# Editing a minibinder against a SnoaL-like protein

The target is a SnoaL-like domain-containing protein from Actinomycetota, possibly one domain of a longer chain.

Target sequence: MGRDAVTGWVERYEQAWRAQDVDGLDRLFAEDARYLRSPYDPEPLEGLDAIRGFWADPTPFTMTAAVIAADGPDAVVRVEVRYGGDKPQEYRDLWVLRFGPDGRAELFEEWAYWPEKTYTVAE

Starting binder, 64 residues: MSERERIFRARARLVLAPYDRSVARGQTPDPERGRELRRFLAAMEARIRAGDEEAGWPRRALRQ

Co-folded model of the target and the binder:
Amino acid sequence: MGRDAVTGWVERYEQAWRAQDVDGLDRLFAEDARYLRSPYDPEPLEGLDAIRGFWADPTPFTMTAAVIAADGPDAVVRVEVRYGGDKPQEYRDLWVLRFGPDGRAELFEEWAYWPEKTYTVAE
Amino acid sequence: MSERERIFRARARLVLAPYDRSVARGQTPDPERGRELRRFLAAMEARIRAGDEEAGWPRRALRQ
Repeated sequence: MGRDAVTGWVERYEQAWRAQDVDGLDRLFAEDARYLRSPYDPEPLEGLDAIRGFWADPTPFTMTAAVIAADGPDAVVRVEVRYGGDKPQEYRDLWVLRFGPDGRAELFEEWAYWPEKTYTVAE
Repeated sequence: MSERERIFRARARLVLAPYDRSVARGQTPDPERGRELRRFLAAMEARIRAGDEEAGWPRRALRQ
């Protein structure tokens, strides 16, 4: 996957997230995709059905993304998310991806943290 | 060193590898991308070392 293709995938992810298009996740994830919710997730989500059961979050948000690396099937994307609500939250996310031959993700990992925690060393 | 910290360090090396290969092949001309990635990883490691059990997890995984 080239950088433009990764950018396109990220845009489609955002569109699906904003629309809460759980049914359409088969255009983003392979049938047997693995989804790690953290770098140390002891119970990865296995397969599209498991991902669909976890994935929905209707909380209003904005996001920005930058492709850090795109190397063959592998990609790393930096993402900043801001949630609205009673107490607005910003969080920083790293998406770690491996793509299959049809451009759907076979592996998706999220690595997130919130900079407003008191011991954050975000520089 | 905690088990989570050990796992995170191992995973971080795997995340850096695609970036390093991309640089070696001349496909990542912006050095700010590497600085960005390393800052992110350092910040997350610091939170894990400080005992932040929420570090590494997205909001929806923490709010069941």

The site spans a strand surface bearing the target's Ile68, Leu94, Trp111 and Tyr113, with flanking loops that carry Pro39, Tyr40 and Lys117. The binder meets it with three helices and a loop between the second and third.

Every structure and effect here comes from computational prediction, and none is measured. Each design is compared with the baseline, the best design up to that point.

## R11A

The binder's Arg11, in helix 1, packs against target Pro39 and Trp111 and forms a salt bridge with Glu109. Under R11A, predicted affinity falls sharply. No reliable bound arrangement emerges. Alanine has neither charge nor reach, so the interface probably depends on one or both.

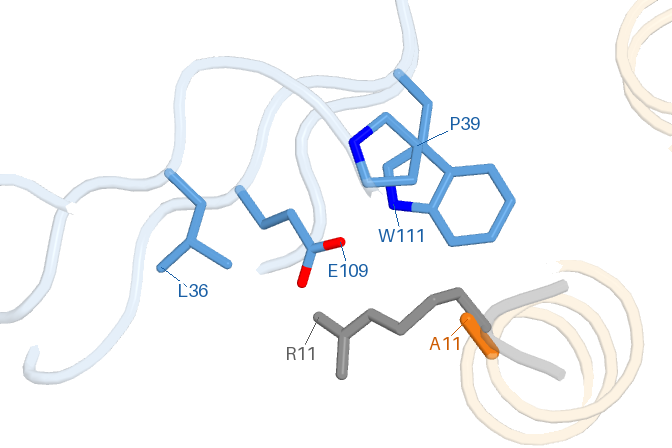
R11A near target Pro39, Glu109 and Trp111, with the old side chain gray, the new one orange and target residues blue. Here and below, any dashes link polar atoms that lie close in one sampled model; the text follows the consensus of the predictions, so the two can differ.

## F40Y

The binder's Phe40, in helix 2, lies against target Arg78, Arg92, Asp93, Leu94, Trp111 and Tyr113. The computed affinity of the F40Y variant comes out about even with the baseline, which stays. Tyrosine keeps most of the packing and hydrogen-bonds to the backbone of target Arg92, Asp93 and Trp111. Small losses elsewhere, or the cost of burying a hydroxyl, may cancel the gain.

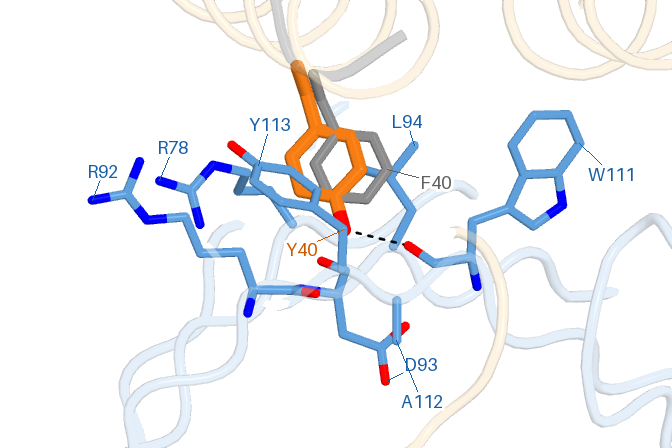
F40Y among target Arg92, Asp93, Leu94, Trp111 and Tyr113.

## F40V

Valine now replaces the same broadly packed ring. With F40V, the binder is predicted to hold the target more loosely. Valine reaches only target Leu94 and Tyr113. Since tyrosine is tolerated, the position seems to need a side chain large enough to cover this patch.

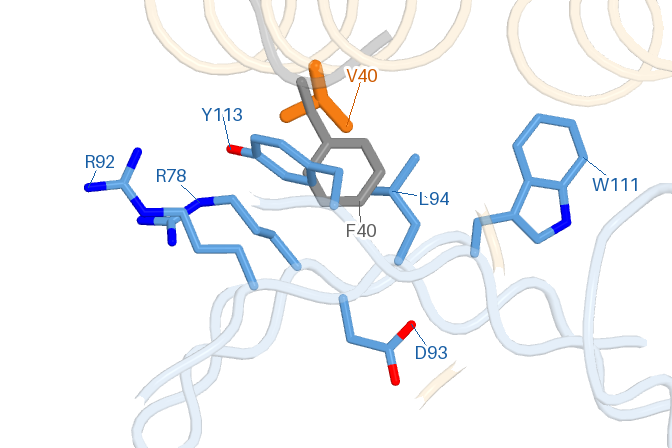
F40V with target Arg78, Leu94, Trp111 and Tyr113.

## R11K

Lysine replaces the binder's Arg11, beside target Pro39, Glu109 and Trp111. With this edit, the baseline is predicted to be outperformed, and R11K carries forward. Lysine keeps the packing and salt bridge and adds a hydrogen bond to the Pro39 backbone. Unlike alanine, it preserves a long, positive side chain, and its smaller tip may fit better than arginine's.

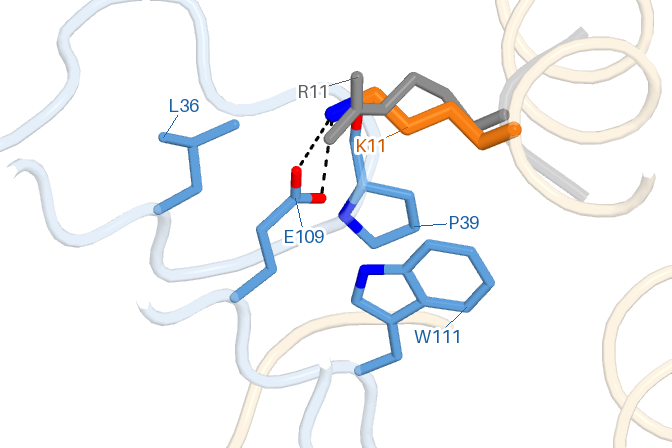
R11K beside target Pro39, Glu109 and Trp111.

## R47E

The binder's Arg47, in helix 2, packs on target Tyr113 and Pro115 and hydrogen-bonds to the backbone of Trp114, Pro115 and Lys117. Under R47E, modelled affinity drops steeply. Glutamate contacts target Thr118 and Tyr119 instead. It cannot donate hydrogen bonds to backbone carbonyls as arginine does, which likely weakens the grip on this loop.

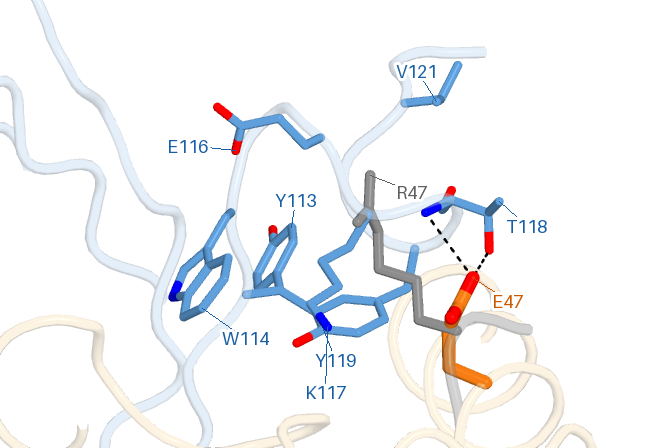
R47E near target Tyr113, Lys117, Thr118 and Tyr119.

## L41Q, E54Q and L62F

The binder's Leu41, in helix 2, packs on target Trp111. Its loop residue Glu54 pairs with target Lys117, and Leu62, in helix 3, grazes target Tyr91. This variant's predicted affinity comes out far behind the baseline.

Gln41 has no stable contact, Gln54 trades the salt bridge for a hydrogen bond to the target's Tyr119 backbone, and Phe62 meets target Val121. Lost hydrophobic packing and lost charge pairing are both plausible causes, but the edits cannot be separated.

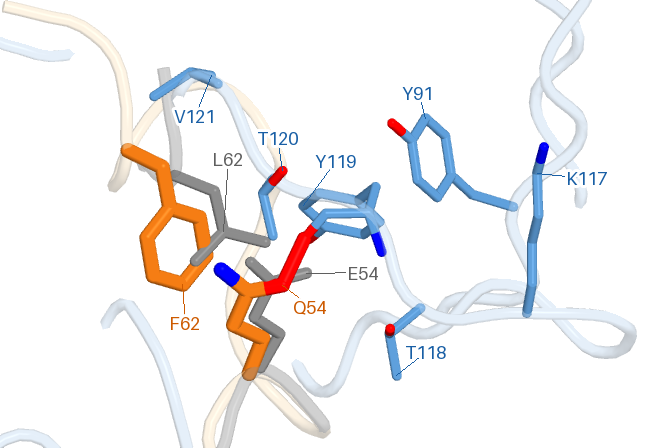
E54Q and L62F with target Tyr91, Lys117, Tyr119 and Val121.

## R60L

The binder's Arg60, in helix 3, rests on target Phe54 and Asp57 and hydrogen-bonds to the Trp55 backbone. Once R60L is made, the modelled binder binds more weakly. Leucine packs against all of these residues but loses the hydrogen bond. Packing alone apparently cannot replace a positive donor next to an aspartate.

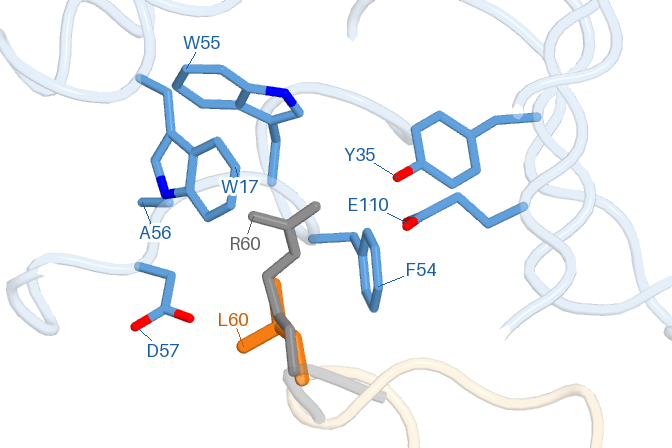
R60L beside target Phe54, Trp55 and Asp57.

## R47H, G56F and P58A

The binder's Arg47 holds the target backbone at Trp114, Pro115 and Lys117. In the binder's loop, Gly56 makes a backbone hydrogen bond with target Ala112, and Pro58 touches target Glu110. If these edits go ahead, the baseline is expected to remain much the better binder.

His47 packs on target Tyr113 and Tyr119 without arginine's hydrogen bonds. Phe56 adds packing on target Pro39 and Tyr40, and Ala58 bonds to the target's Arg37 backbone. The loss at position 47 echoes R47E, though replacing a flexible glycine could also strain the loop.

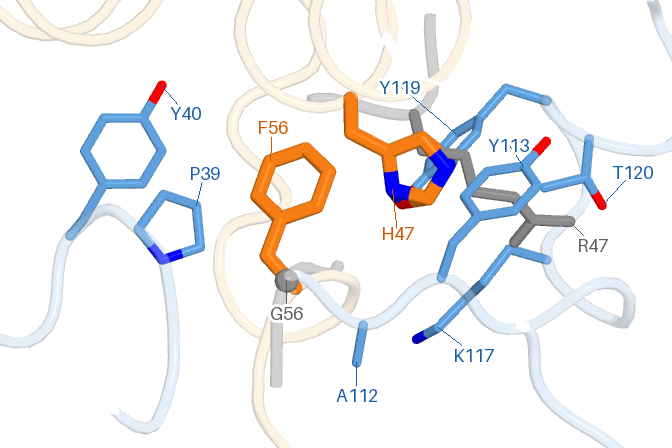
R47H and G56F near target Pro39, Tyr40, Tyr113 and Tyr119.

## K11Q, D52T and R59K

Each edited binder residue starts in a salt bridge: Lys11 with target Glu109, Asp52 in the loop with target Lys117, and Arg59 in helix 3 with target Asp57. Under these edits, computed affinity declines greatly. The prediction gives no trustworthy placement, so new contacts are unknown. Removing the charge at position 11 is a suspect, given R11A, but either other edit may contribute.

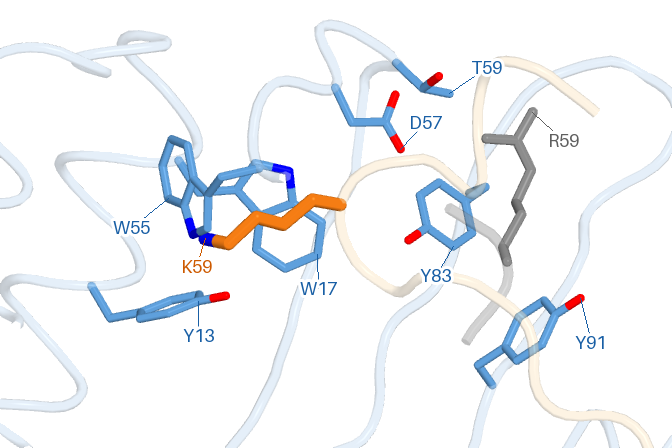
R59K near target Asp57, Thr59, Tyr83 and Tyr91, with the variant laid onto the earlier design's pose.

## R47H, I48L and G56F

The binder's Arg47 and Gly56, which both bond to target backbone, change alongside Ile48, a helix 2 residue packed on target Tyr40. Set against the baseline, the variant's predicted affinity trails by a wide margin.

His47 keeps only target Tyr113, Leu48 scarcely reaches Tyr40, and Phe56 packs on Pro39 and Tyr40 while exchanging its backbone partner Ala112 for Ser38. Both designs containing R47H and G56F fare poorly, which implicates that pair without singling out either edit.

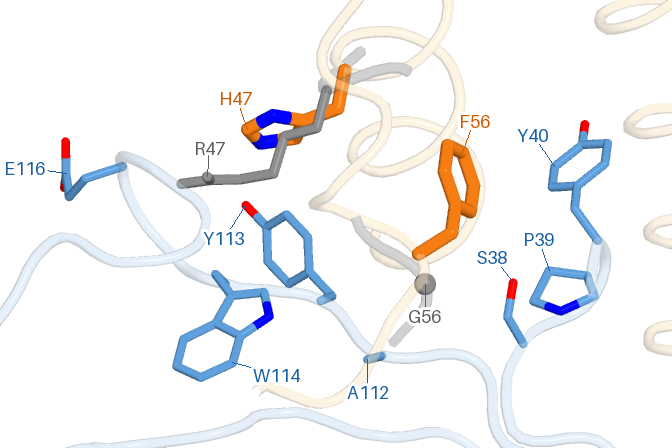
R47H and G56F with target Ser38, Pro39, Tyr40 and Tyr113.

## R33L, P58S and R63E

The binder's Arg33, in helix 2, packs on target Ile68. Its Pro58 touches target Glu110, while Arg63, near the chain's end, has no lasting contact. Once this variant is adopted, the binder is predicted to bind more tightly, and all three edits join the baseline.

Leu33 offers target Ile68 a hydrophobic partner and removes a charge that sat near target Arg3 in the starting design. Ser58 gains a backbone hydrogen bond with target Arg37, plausibly because it has the amide hydrogen that proline lacks. Glu63 only brushes target Gln89. No edit can take sole credit.

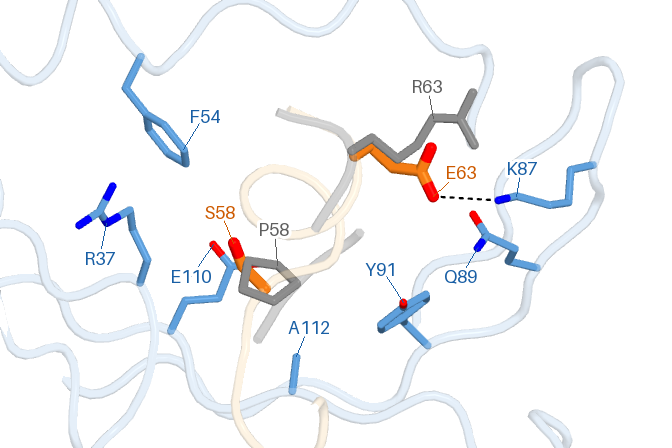
P58S and R63E near target Arg37, Gln89 and Glu110.

## R59P

The binder's Arg59 pairs with target Asp57, hydrogen-bonds to Thr59 and Gln89, and packs on Tyr83 and Tyr91. If R59P goes ahead, the baseline is predicted to remain the better binder. Proline packs on target Tyr91 and Trp114 but gives up the salt bridge and side-chain hydrogen bonds, the likely cost.

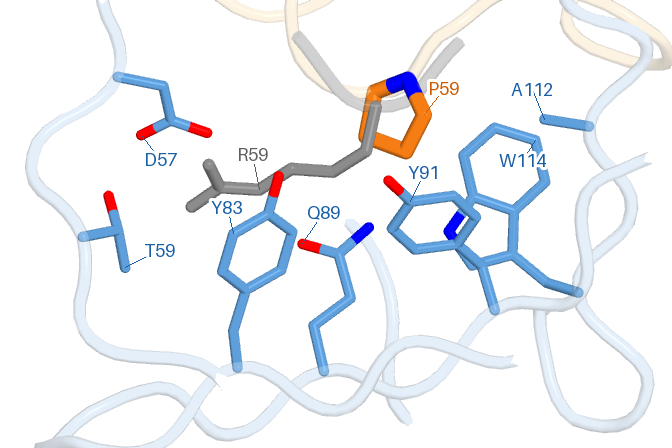
R59P among target Asp57, Tyr83, Tyr91 and Trp114.

## E54D

The binder's Glu54 forms a salt bridge with target Lys117. Under E54D, expected affinity moves downward. Aspartate keeps the bridge and also packs on the lysine, so the contacts do not explain the decline.

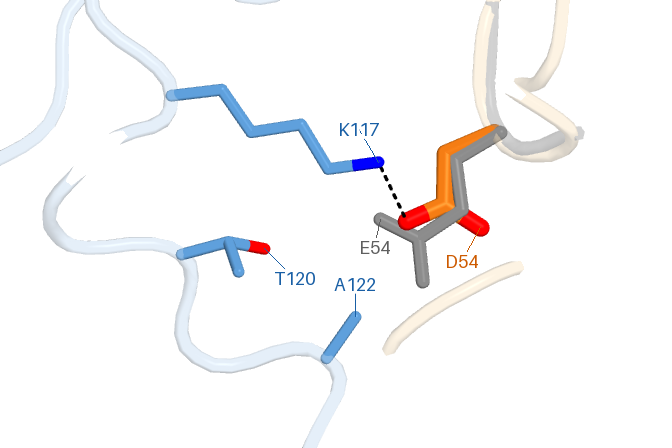
E54D beside target Lys117.

## W57I

The binder's loop residue Trp57 spreads across target Arg37, Ser38, Tyr40, Asp41 and Pro42. The modelled affinity of the W57I variant comes out behind the baseline. Isoleucine touches only Ser38, suggesting that this target loop needs a broad ring more than hydrophobicity alone.

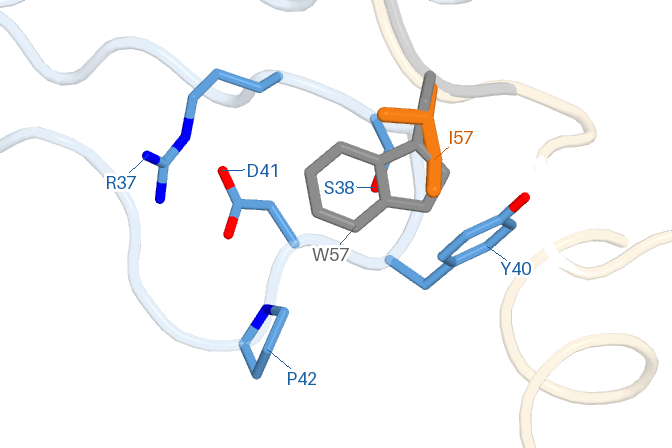
W57I against target Arg37, Ser38, Tyr40, Asp41 and Pro42.

## R4Y

The binder's Arg4, early in helix 1, packs on target Tyr40 and hydrogen-bonds to it. With R4Y, the binder is predicted to bind far more loosely. Tyrosine keeps the packing but not the bond, and the binder's Phe8 loses target Pro39. Both losses also occur in F40Y at no net cost, so they may explain only part of the drop.

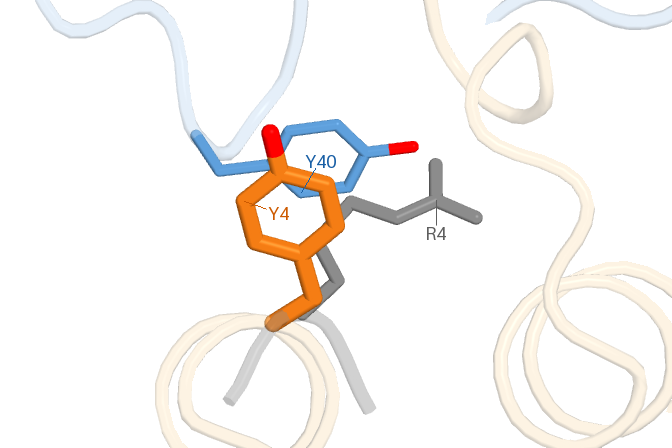
R4Y next to target Tyr40.

## P18V

The binder's Pro18 sits within helix 1 and touches target Asp71. With P18V, the variant is expected to outperform the baseline, and the edit is kept.

Valine packs on target Asp74. Nearby, the binder's Ser22 gains packing on target Ala69 and a hydrogen bond to the Ala70 backbone, and its Gln27 bonds to target Arg3. Removing a helix-distorting proline may let this whole stretch settle against the target.

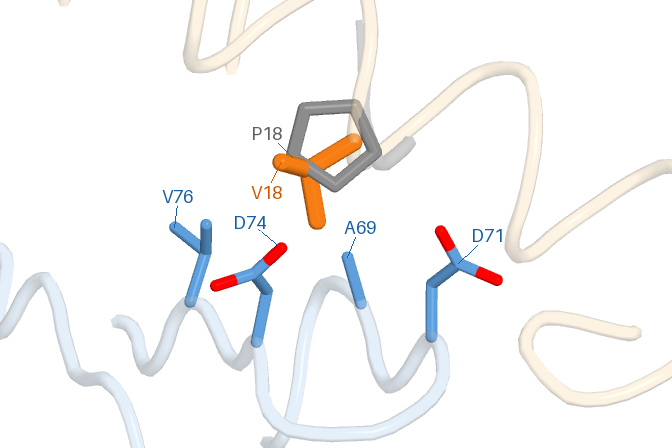
P18V near target Ala69, Asp71, Asp74 and Val76.

## R39A, R59P and E63R

The binder's Arg39, in helix 2, and Glu63 have no steady partners, while Arg59 engages target Asp57, Tyr83, Gln89 and Tyr91. Under these edits, predicted affinity hardly moves, and the baseline is unchanged.

Ala39 stays out of contact, and Pro59 again packs on target Tyr91 and Trp114. Arg63 takes over the salt bridge to target Asp57. That may offset the penalty of R59P alone, although R39A and the newer baseline leave this uncertain.

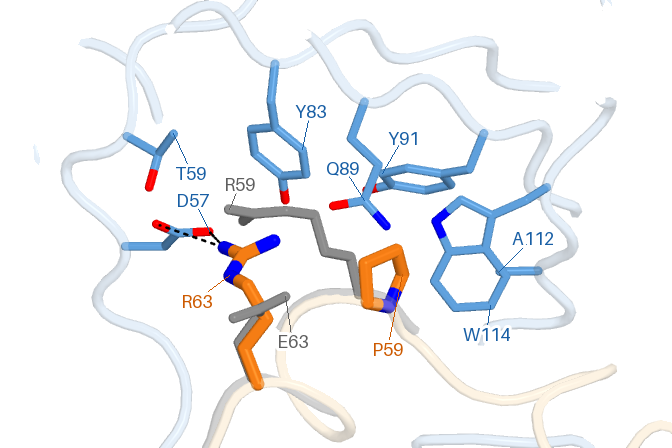
R59P and E63R with target Asp57, Tyr91 and Trp114.

## L41T

The binder's Leu41 packs on target Trp111. The computed affinity of the L41T variant falls short of the baseline. The shorter, more polar threonine barely reaches the ring. Together with the contact lost by Gln41 earlier, this suggests a preference for a sizeable hydrophobic side chain.

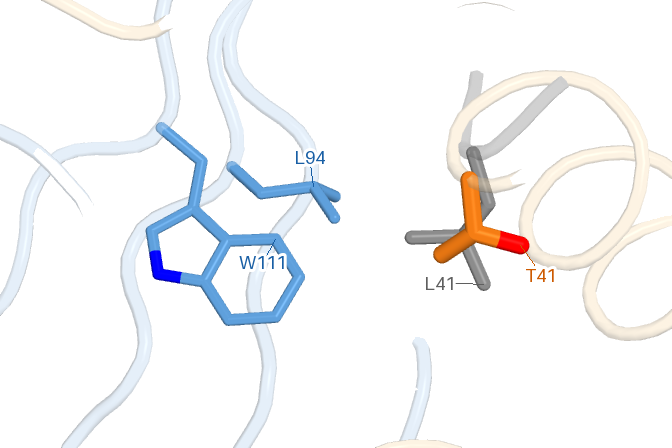
L41T near target Leu94 and Trp111.

## The resulting design

The best design carries R11K, P18V, R33L, P58S and R63E. Its predicted binding is far better than that of the starting design, and its interface is modelled with confidence.

Final sequence: MSERERIFRAKARLVLAVYDRSVARGQTPDPELGRELRRFLAAMEARIRAGDEEAGWSRRALEQ

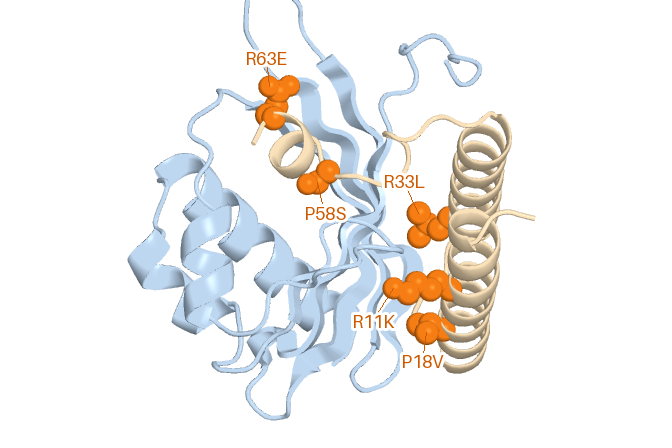
The whole final complex, with the target pale blue, the binder pale orange and side chains that differ from the start as orange spheres.

## What this target wants from a binder

The predictions favor large side chains for packing: Phe or Tyr at binder position 40 over target Leu94 and Tyr113, Leu at 41 against target Trp111, and Trp at 57 across the loop around target Tyr40.

They also favor long, positive side chains: Lys at 11 for target Glu109 and Pro39, Arg at 47 for the backbone around target Pro115, Arg at 4 beside target Tyr40, and Arg at 59 and 60 near target Asp57. Arg at 63 may stand in for Arg59. Opposite target Lys117, Glu at 54 is preferred to Asp.

Valine is favored over proline at binder position 18, while Leu33, Ser58 and Glu63 are supported only as a set. The changes to avoid, by these predictions, are shrinking the packing residues, stripping charge or hydrogen-bond donors from the positive positions, and combining His47 with Phe56.